Engineer: A leucine in a loop of our target, an Actinomycetes thioesterase, meets both the strands and the helix of an 83-residue minibinder.

The target sequence is MTDTTGTYKLWRKLSDKPLGKLAFSAGASLKAPYFASVTPYVAELEYGHAVVKGPKWWFVQNHIGTFHAIAACNLAEVGMGMVMEASTPASHRWLPKSMKVDYLAKAESSLTATASFLEPVDWDAITAGQDVVVDIAIRDNKGTEVVHAQITTWVTPKPAK

The starting binder is GEEIYDVEINFTDPDGDPVTVNIRLVKEEKGGELHRTLTIETQRIDADTGEVTYRYTSPTFTDEDEDAAAFFDELWDEAALAQ

Predicted starting complex, target first:
Amino acid sequence: MTDTTGTYKLWRKLSDKPLGKLAFSAGASLKAPYFASVTPYVAELEYGHAVVKGPKWWFVQNHIGTFHAIAACNLAEVGMGMVMEASTPASHRWLPKSMKVDYLAKAESSLTATASFLEPVDWDAITAGQDVVVDIAIRDNKGTEVVHAQITTWVTPKPAK
Amino acid sequence: GEEIYDVEINFTDPDGDPVTVNIRLVKEEKGGELHRTLTIETQRIDADTGEVTYRYTSPTFTDEDEDAAAFFDELWDEAALAQ
């Protein structure tokens, strides 16, 4: 798959410049402002793959001082959004459809979400609506998987222009 | 003392609108302890009208968590390269 999305082109322009990943990440809320609530930092982005860090600031914590479960879900959604924005061709559009989440361990540190397609996507075969699943593993600073999510998107072709 | 990096990054978003990201990193001694803070301001302008269509100022982030220190170390190194 070649580099064809505007989001991925912007990533390529910024990511190897000093503080460019931070600037790209600050702009991530342009499509979904609620993403700012977990202050995501996009560390890696390419077709079908994204790594997003969520620092454990005071405002993402629950009352006992761990990373809030719903904040972790929002971090997973950022990961899905990045994969879909970097990977969905201009001929298609997508919307989130559902999320399945397993809480596997206490989230006691900053978190890193690694998002990828569950299965390879054949975009040309999508001629009506089809589910495309993004798989997200969220790990703490010791590498322990603390949350696992799968987000199903609904992908449709755009009308011919 | 106090050490400050102010870095402005400008780009065009995928819709063609100008975006400015201002990153302020501060290292200072407060109450006998060393603190690092980060503040980010993001502004988007409609290219056709010149109107600000988006403005966000982050909370002030601090390096009080030990694993936040590594993140601040990376950002600090990058800010020095941006000067």

Analyst: That is target Leu19. Every structure here is a prediction, and every verdict on binding is computed from those structures rather than measured. Each variant is compared with the parent, the best binder so far.

Engineer: What happens with binder Ile9 to Asp, Phe11 to Glu and Phe61 to Leu?

Analyst: On the first strand, Ile9 touches target Leu19 and Ala23, and Phe11 touches Leu10, Leu14 and Ala23. Loop residue Phe61 meets target Thr39, Trp57 and Phe59. Computed binding goes down sharply. Glu11 forms a salt bridge with target Lys13, but charges probably suit this nonpolar patch poorly.

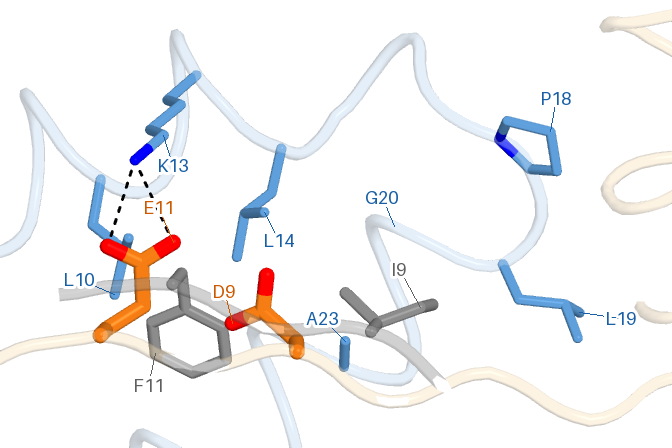
Phe11 to Glu and Ile9 to Asp near target Leu10, Lys13 and Leu14, with old side chains gray, new ones orange and target residues blue. Each close-up shows one of several predicted models, with close polar atoms joined by dashes; the discussion ignores those that don't recur across predictions.

Engineer: And Glu78 to Trp with Ala79 to Gly, in the helix?

Analyst: Glu78 rests on target Pro18 and Leu19, hydrogen bonding to the latter's backbone, while Ala79 grazes Leu19. This variant is predicted to bind far more weakly. Trp78 reaches target Lys17 but lacks the bond, and binder Leu75 loses its contacts. Glycine may also loosen the helix.

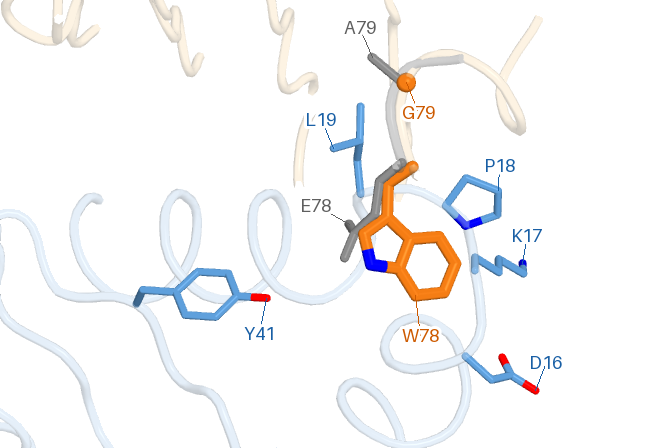
Glu78 to Trp and Ala79 to Gly near target Lys17, Pro18 and Leu19.

Engineer: Pro14 to Phe with Glu78 to Ala?

Analyst: Loop residue Pro14 touches target Gly6, and Glu78 has its backbone bond. Computed binding goes down steeply. Phe14 adds target Lys31, but losing that bond or proline's rigidity may cost more.

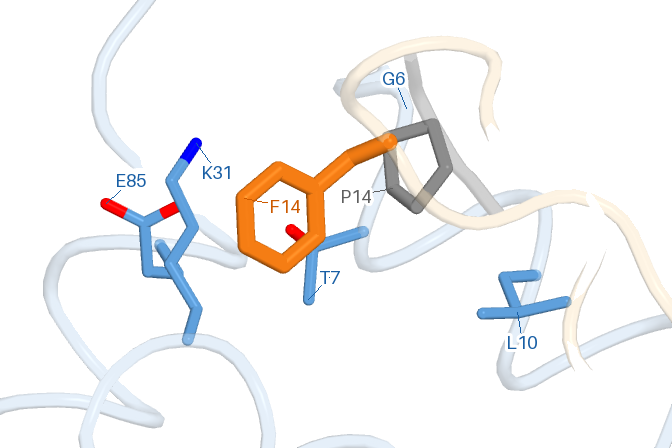
Pro14 to Phe near target Gly6 and Lys31.

Engineer: Thr62 to Lys with Asp63 to Pro?

Analyst: In this loop, Thr62 skims target Trp57 and Asp63 has no lasting contact. The variant is predicted to bind more tightly and becomes the parent. Neither new residue gains contacts, though binder Phe71 picks up target Pro55 and binder Asp67 loses its bonds to target Ser110. Proline may steady the loop.

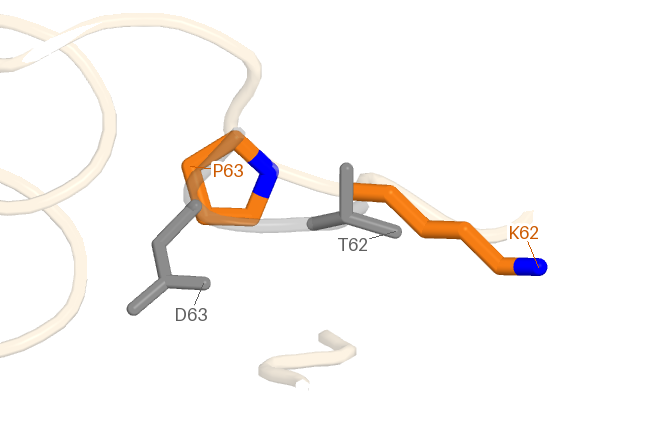
Thr62 to Lys and Asp63 to Pro in the binder.

Engineer: What about Val7 to Pro, Ile23 to Gln and Ala82 to Gln?

Analyst: Strand residues Val7 and Ile23 touch target Leu19, with Ile23 also on target Leu22. Helix residue Ala82 grazes target Pro18. Computed binding goes down. The contacts persist, so the cause may be proline disturbing a strand or polar Gln23 lying against leucines.

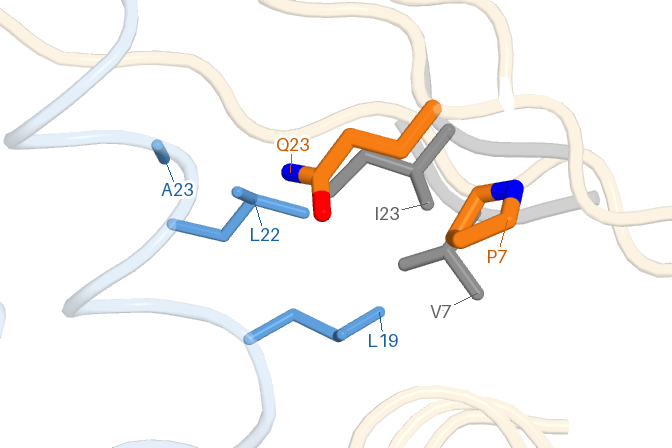
Ile23 to Gln and Val7 to Pro near target Leu19 and Leu22.

Engineer: Thr60 to Ile with Ala79 to Phe?

Analyst: Loop residue Thr60 brushes target Trp57 and Trp58, as Ala79 does target Leu19. Computed binding is about level, so the parent stays. Phe79 settles on Leu19, but binder Glu78 and Leu81 lose packing, perhaps an even trade.

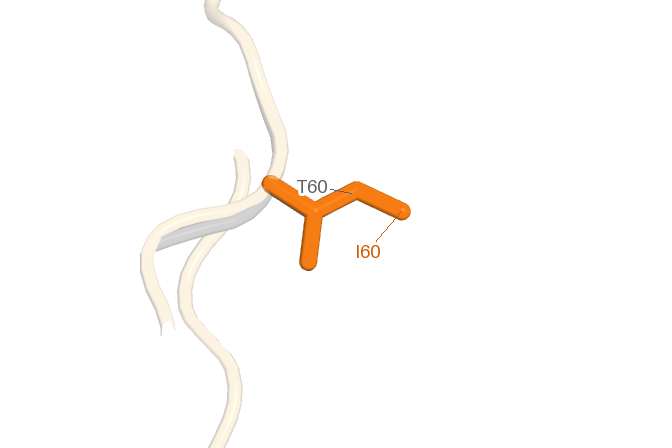
Thr60 to Ile in the binder.

Engineer: Phe11 to Gln, Phe61 to Tyr and Asp67 to Gln?

Analyst: Phe11 covers its nonpolar patch, Phe61 now meets target Pro55 and Trp57, and helix residue Asp67 hydrogen bonds to target Asn141. The variant is predicted to bind much more weakly. New bonds to target Thr39 and Ser110 apparently cannot offset the losses, including position 11's hold on target Leu14 and Ala23.

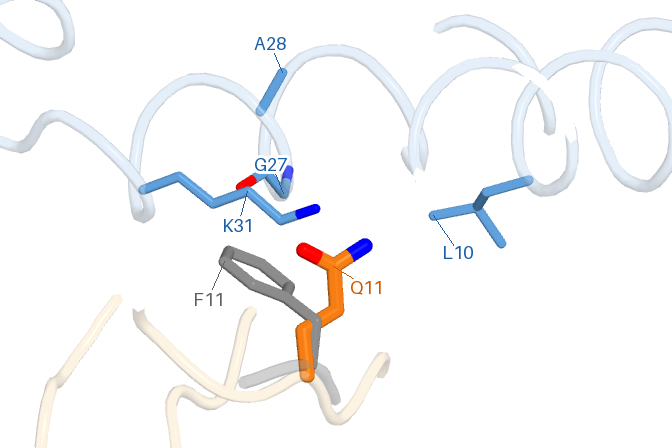
Phe11 to Gln near target Leu10 and Gly27, with the old binder overlaid on the new pose.

Engineer: How do Val21 to Gln, Tyr56 to Trp and Glu78 to Gln fare?

Analyst: From the strands, Val21 touches target Ala23 and Ala26, and Tyr56 touches target Ala36. Glu78 bonds to target Leu19. Computed binding goes down. Gln78 keeps that bond, so suspicion falls on Gln21, which loses Ala26, or Trp56, which moves to target Leu30.

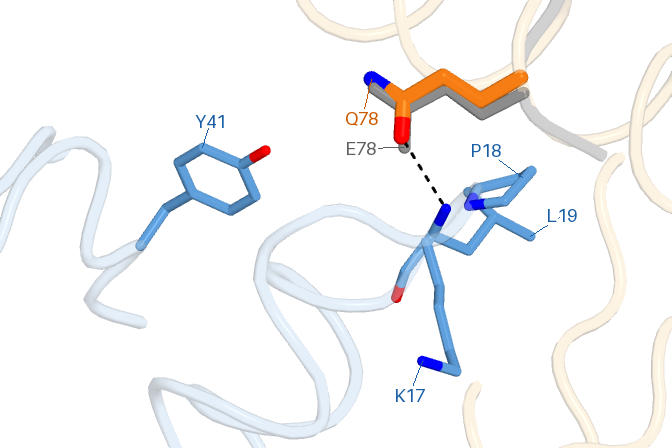
Glu78 to Gln near target Pro18 and Leu19.

Engineer: Phe61 to His with Glu78 to Met?

Analyst: The old residues lie on target Pro55 and Trp57, and Pro18 and Leu19, respectively. Computed binding hardly moves, and the parent stays. His61 hydrogen bonds to target Thr39, while Met78 keeps the packing without the backbone bond, suggesting that bond is dispensable.

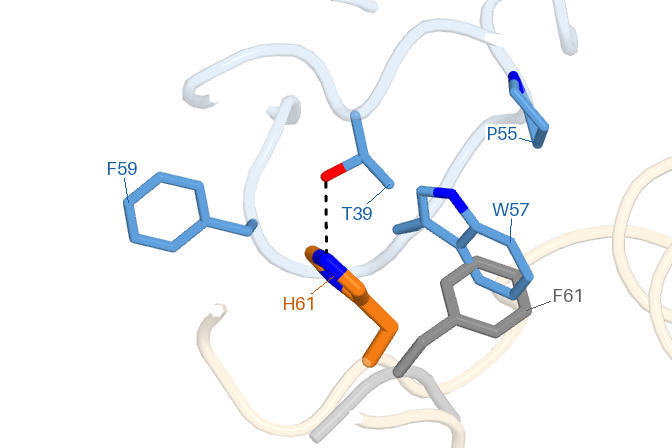
Phe61 to His near target Thr39 and Trp57.

Engineer: Asp13 to Val with Asp67 to Thr?

Analyst: Strand residue Asp13 grazes target Leu30, and Asp67 bonds to target Asn141. This variant is predicted to bind about as tightly and is not kept. Val13 makes no lasting contact, and Thr67 bonds to target Ser110 instead, plausibly an equivalent partner.

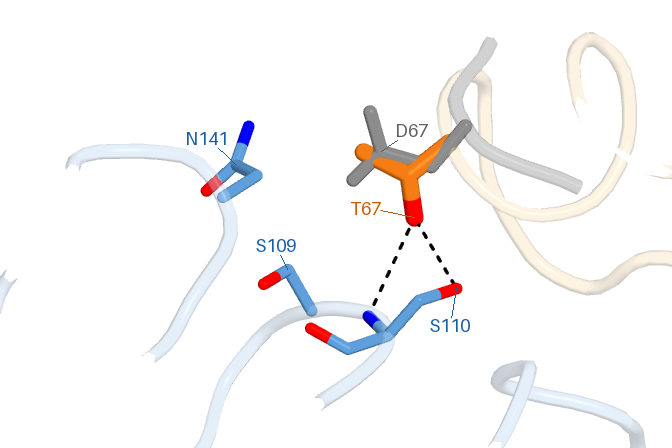
Asp67 to Thr near target Ser110 and Asn141.

Engineer: Ile9 to Thr, Phe71 to Gln and Leu81 to Phe?

Analyst: Ile9 touches target Leu19 and Ala23. In the helix, Phe71 meets target Tyr41 and Pro55, and Leu81 meets target Pro18. Computed binding goes down a long way. Thr9 loses Leu19 and Gln71 loses Pro55, while Phe81 keeps Pro18, so reduced nonpolar packing is the likely cause.

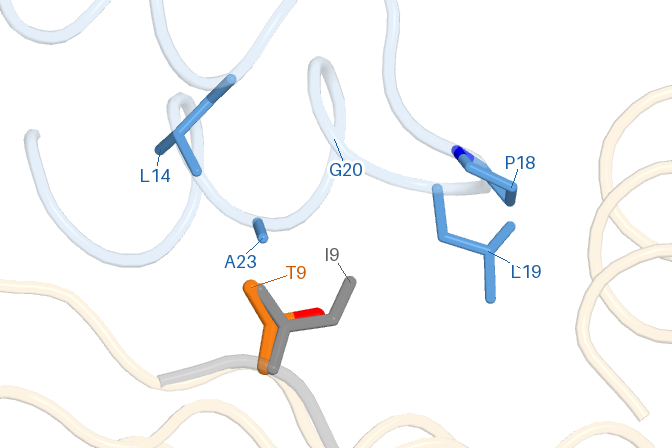
Ile9 to Thr near target Leu19 and Ala23.

Engineer: And Ile40 to Val, Tyr54 to Ala and Ala68 to Glu?

Analyst: On the strands, Ile40 touches target Leu22, and Tyr54 touches target Leu30 and Pro33. Helix residue Ala68 scarcely reaches target Lys56 and Ser110. Computed binding goes up, making this the parent. The smaller residues retain Leu22 and Leu30, and Glu68 hydrogen bonds to Ser110. That longer polar reach may help, though no swap is isolated.

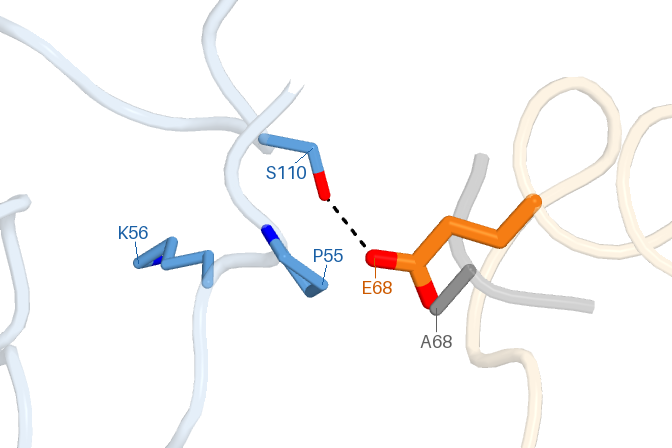
Ala68 to Glu near target Lys56 and Ser110.

Engineer: Tyr56 to Leu with Phe61 to Leu?

Analyst: Tyr56 rests on target Ala36, and Phe61 on target Pro55 and Trp57. The variant is predicted to bind more tightly, and both swaps carry forward. Leu56 spans target Ser29, Leu30 and Ala36, while Leu61 meets target Trp57 and Phe59. Leucine may fit better than a ring at either site. Leu61 also appeared in the first variant, so that loss probably came from the acidic swaps.

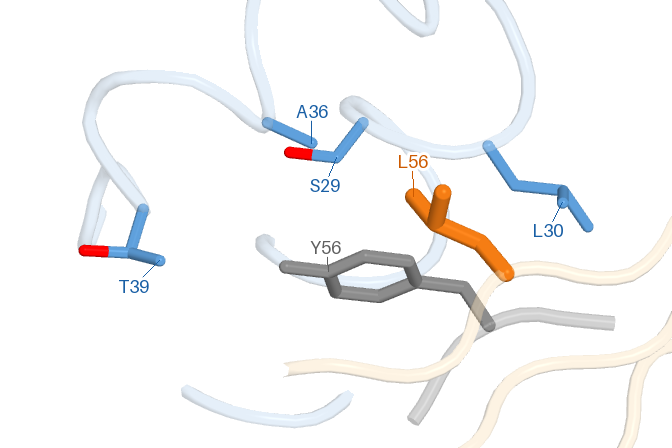
Tyr56 to Leu near target Ser29, Leu30 and Ala36.

Engineer: Phe11 to Tyr with Asp65 to Glu?

Analyst: Phe11 covers target Leu10, Leu14 and Ala23, and loop residue Asp65 skims target Lys56. Computed binding is essentially unchanged, so the parent stands. Tyr11 keeps the packing and bonds to Ala23's backbone, suggesting the ring matters most. Glu65 has no lasting contact.

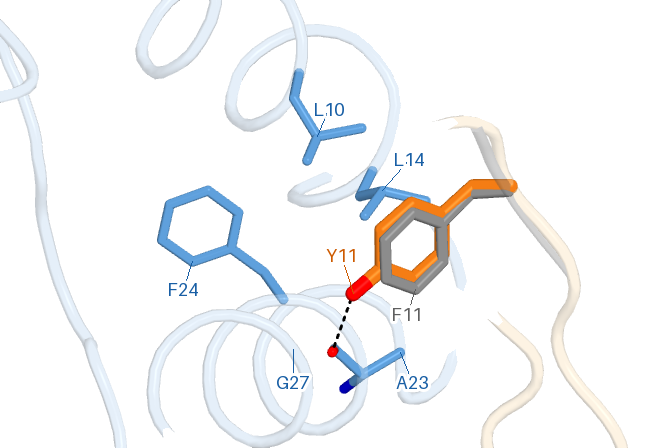
Phe11 to Tyr near target Leu10, Leu14 and Ala23.

Engineer: Arg55 to Lys with Pro59 to Leu?

Analyst: Strand residue Arg55 brushes target Leu30, and loop residue Pro59 lies against target Phe59. This one is predicted to bind more weakly. Lys55 changes little, but Leu59 only grazes Phe59, perhaps because proline shaped the loop for that contact.

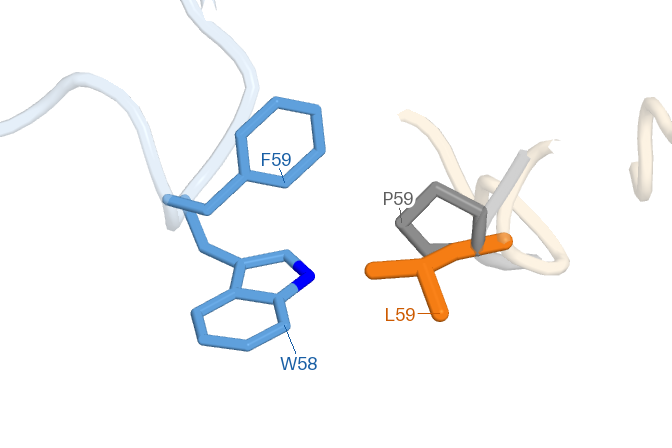
Pro59 to Leu near target Trp58 and Phe59.

Engineer: Val21 to Ala with Leu75 to Asp?

Analyst: Val21 meets target Ala23 and Ala26, and helix residue Leu75 meets target Leu19 and Leu22. Computed binding goes down heavily. Ala21 loses Ala26, Asp75 holds nothing, and the binder shifts, losing contacts with target Phe59. A charge beside those leucines is probably costly.

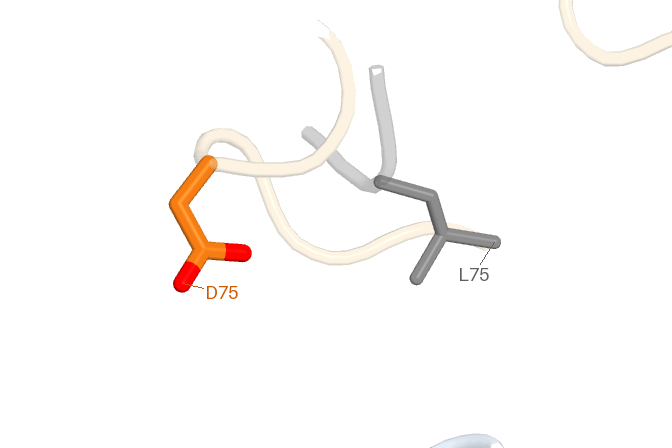
Leu75 to Asp, with the old binder overlaid on the new pose.

Engineer: Glu64 to Lys, Asp67 to Phe and Glu78 to His?

Analyst: Loop residue Glu64 hydrogen bonds to target Gln61, Asp67 to target Ser110 and Asn141, and Glu78 to target Leu19. The variant is predicted to bind far more weakly. Phe67 and His78 still pack, but all those bonds vanish, and their combined loss is the likely reason.

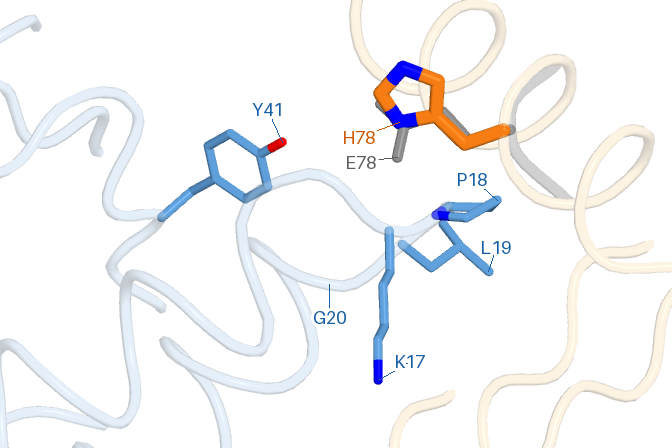
Glu78 to His near target Pro18 and Leu19.

Engineer: Which design is best overall?

Analyst: The one carrying Ile40 to Val, Tyr54 to Ala, Tyr56 to Leu, Phe61 to Leu, Thr62 to Lys, Asp63 to Pro and Ala68 to Glu. It is predicted to bind far more tightly than the start, with a confidently modelled interface.

Its sequence is GEEIYDVEINFTDPDGDPVTVNIRLVKEEKGGELHRTLTVETQRIDADTGEVTARLTSPTLKPEDEDEAAFFDELWDEAALAQ

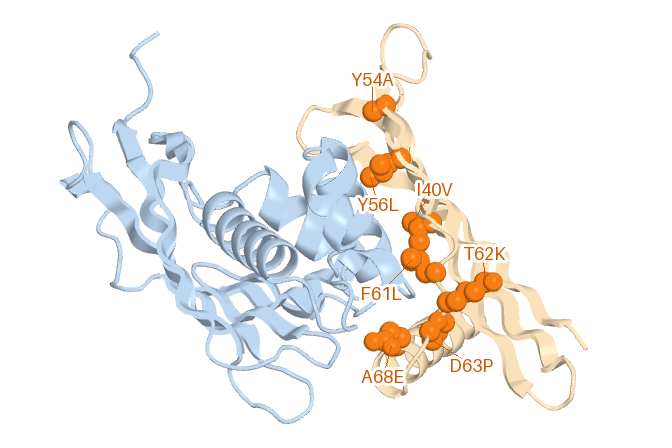
The final complex, with the target pale blue, the binder pale orange and side chains that differ from the start as orange spheres.

Engineer: So what does this target want from a binder?

Analyst: The predictions favor nonpolar cover over target Leu10, Leu14, Leu19, Leu22 and Ala23, supplied by binder Val7, Ile9, Val21, Ile23, Leu75 and an aromatic ring at 11. They also favor binder Leu56 beside target Leu30, and binder Pro59, Leu61, Pro63 and Phe71 around target Trp57 and Phe59.

Near target Gln61, Ser110 and Asn141, they favor hydrogen-bonding side chains at binder positions 64, 67 and 68. Glu suits binder position 78, though Met appears tolerated.

Because the swaps come in groups, each preference is an inference. The predictions argue against proline in the first strand, glycine in the helix and removing several hydrogen bonds together, and most consistently against replacing the nonpolar cover with charged or strongly polar side chains.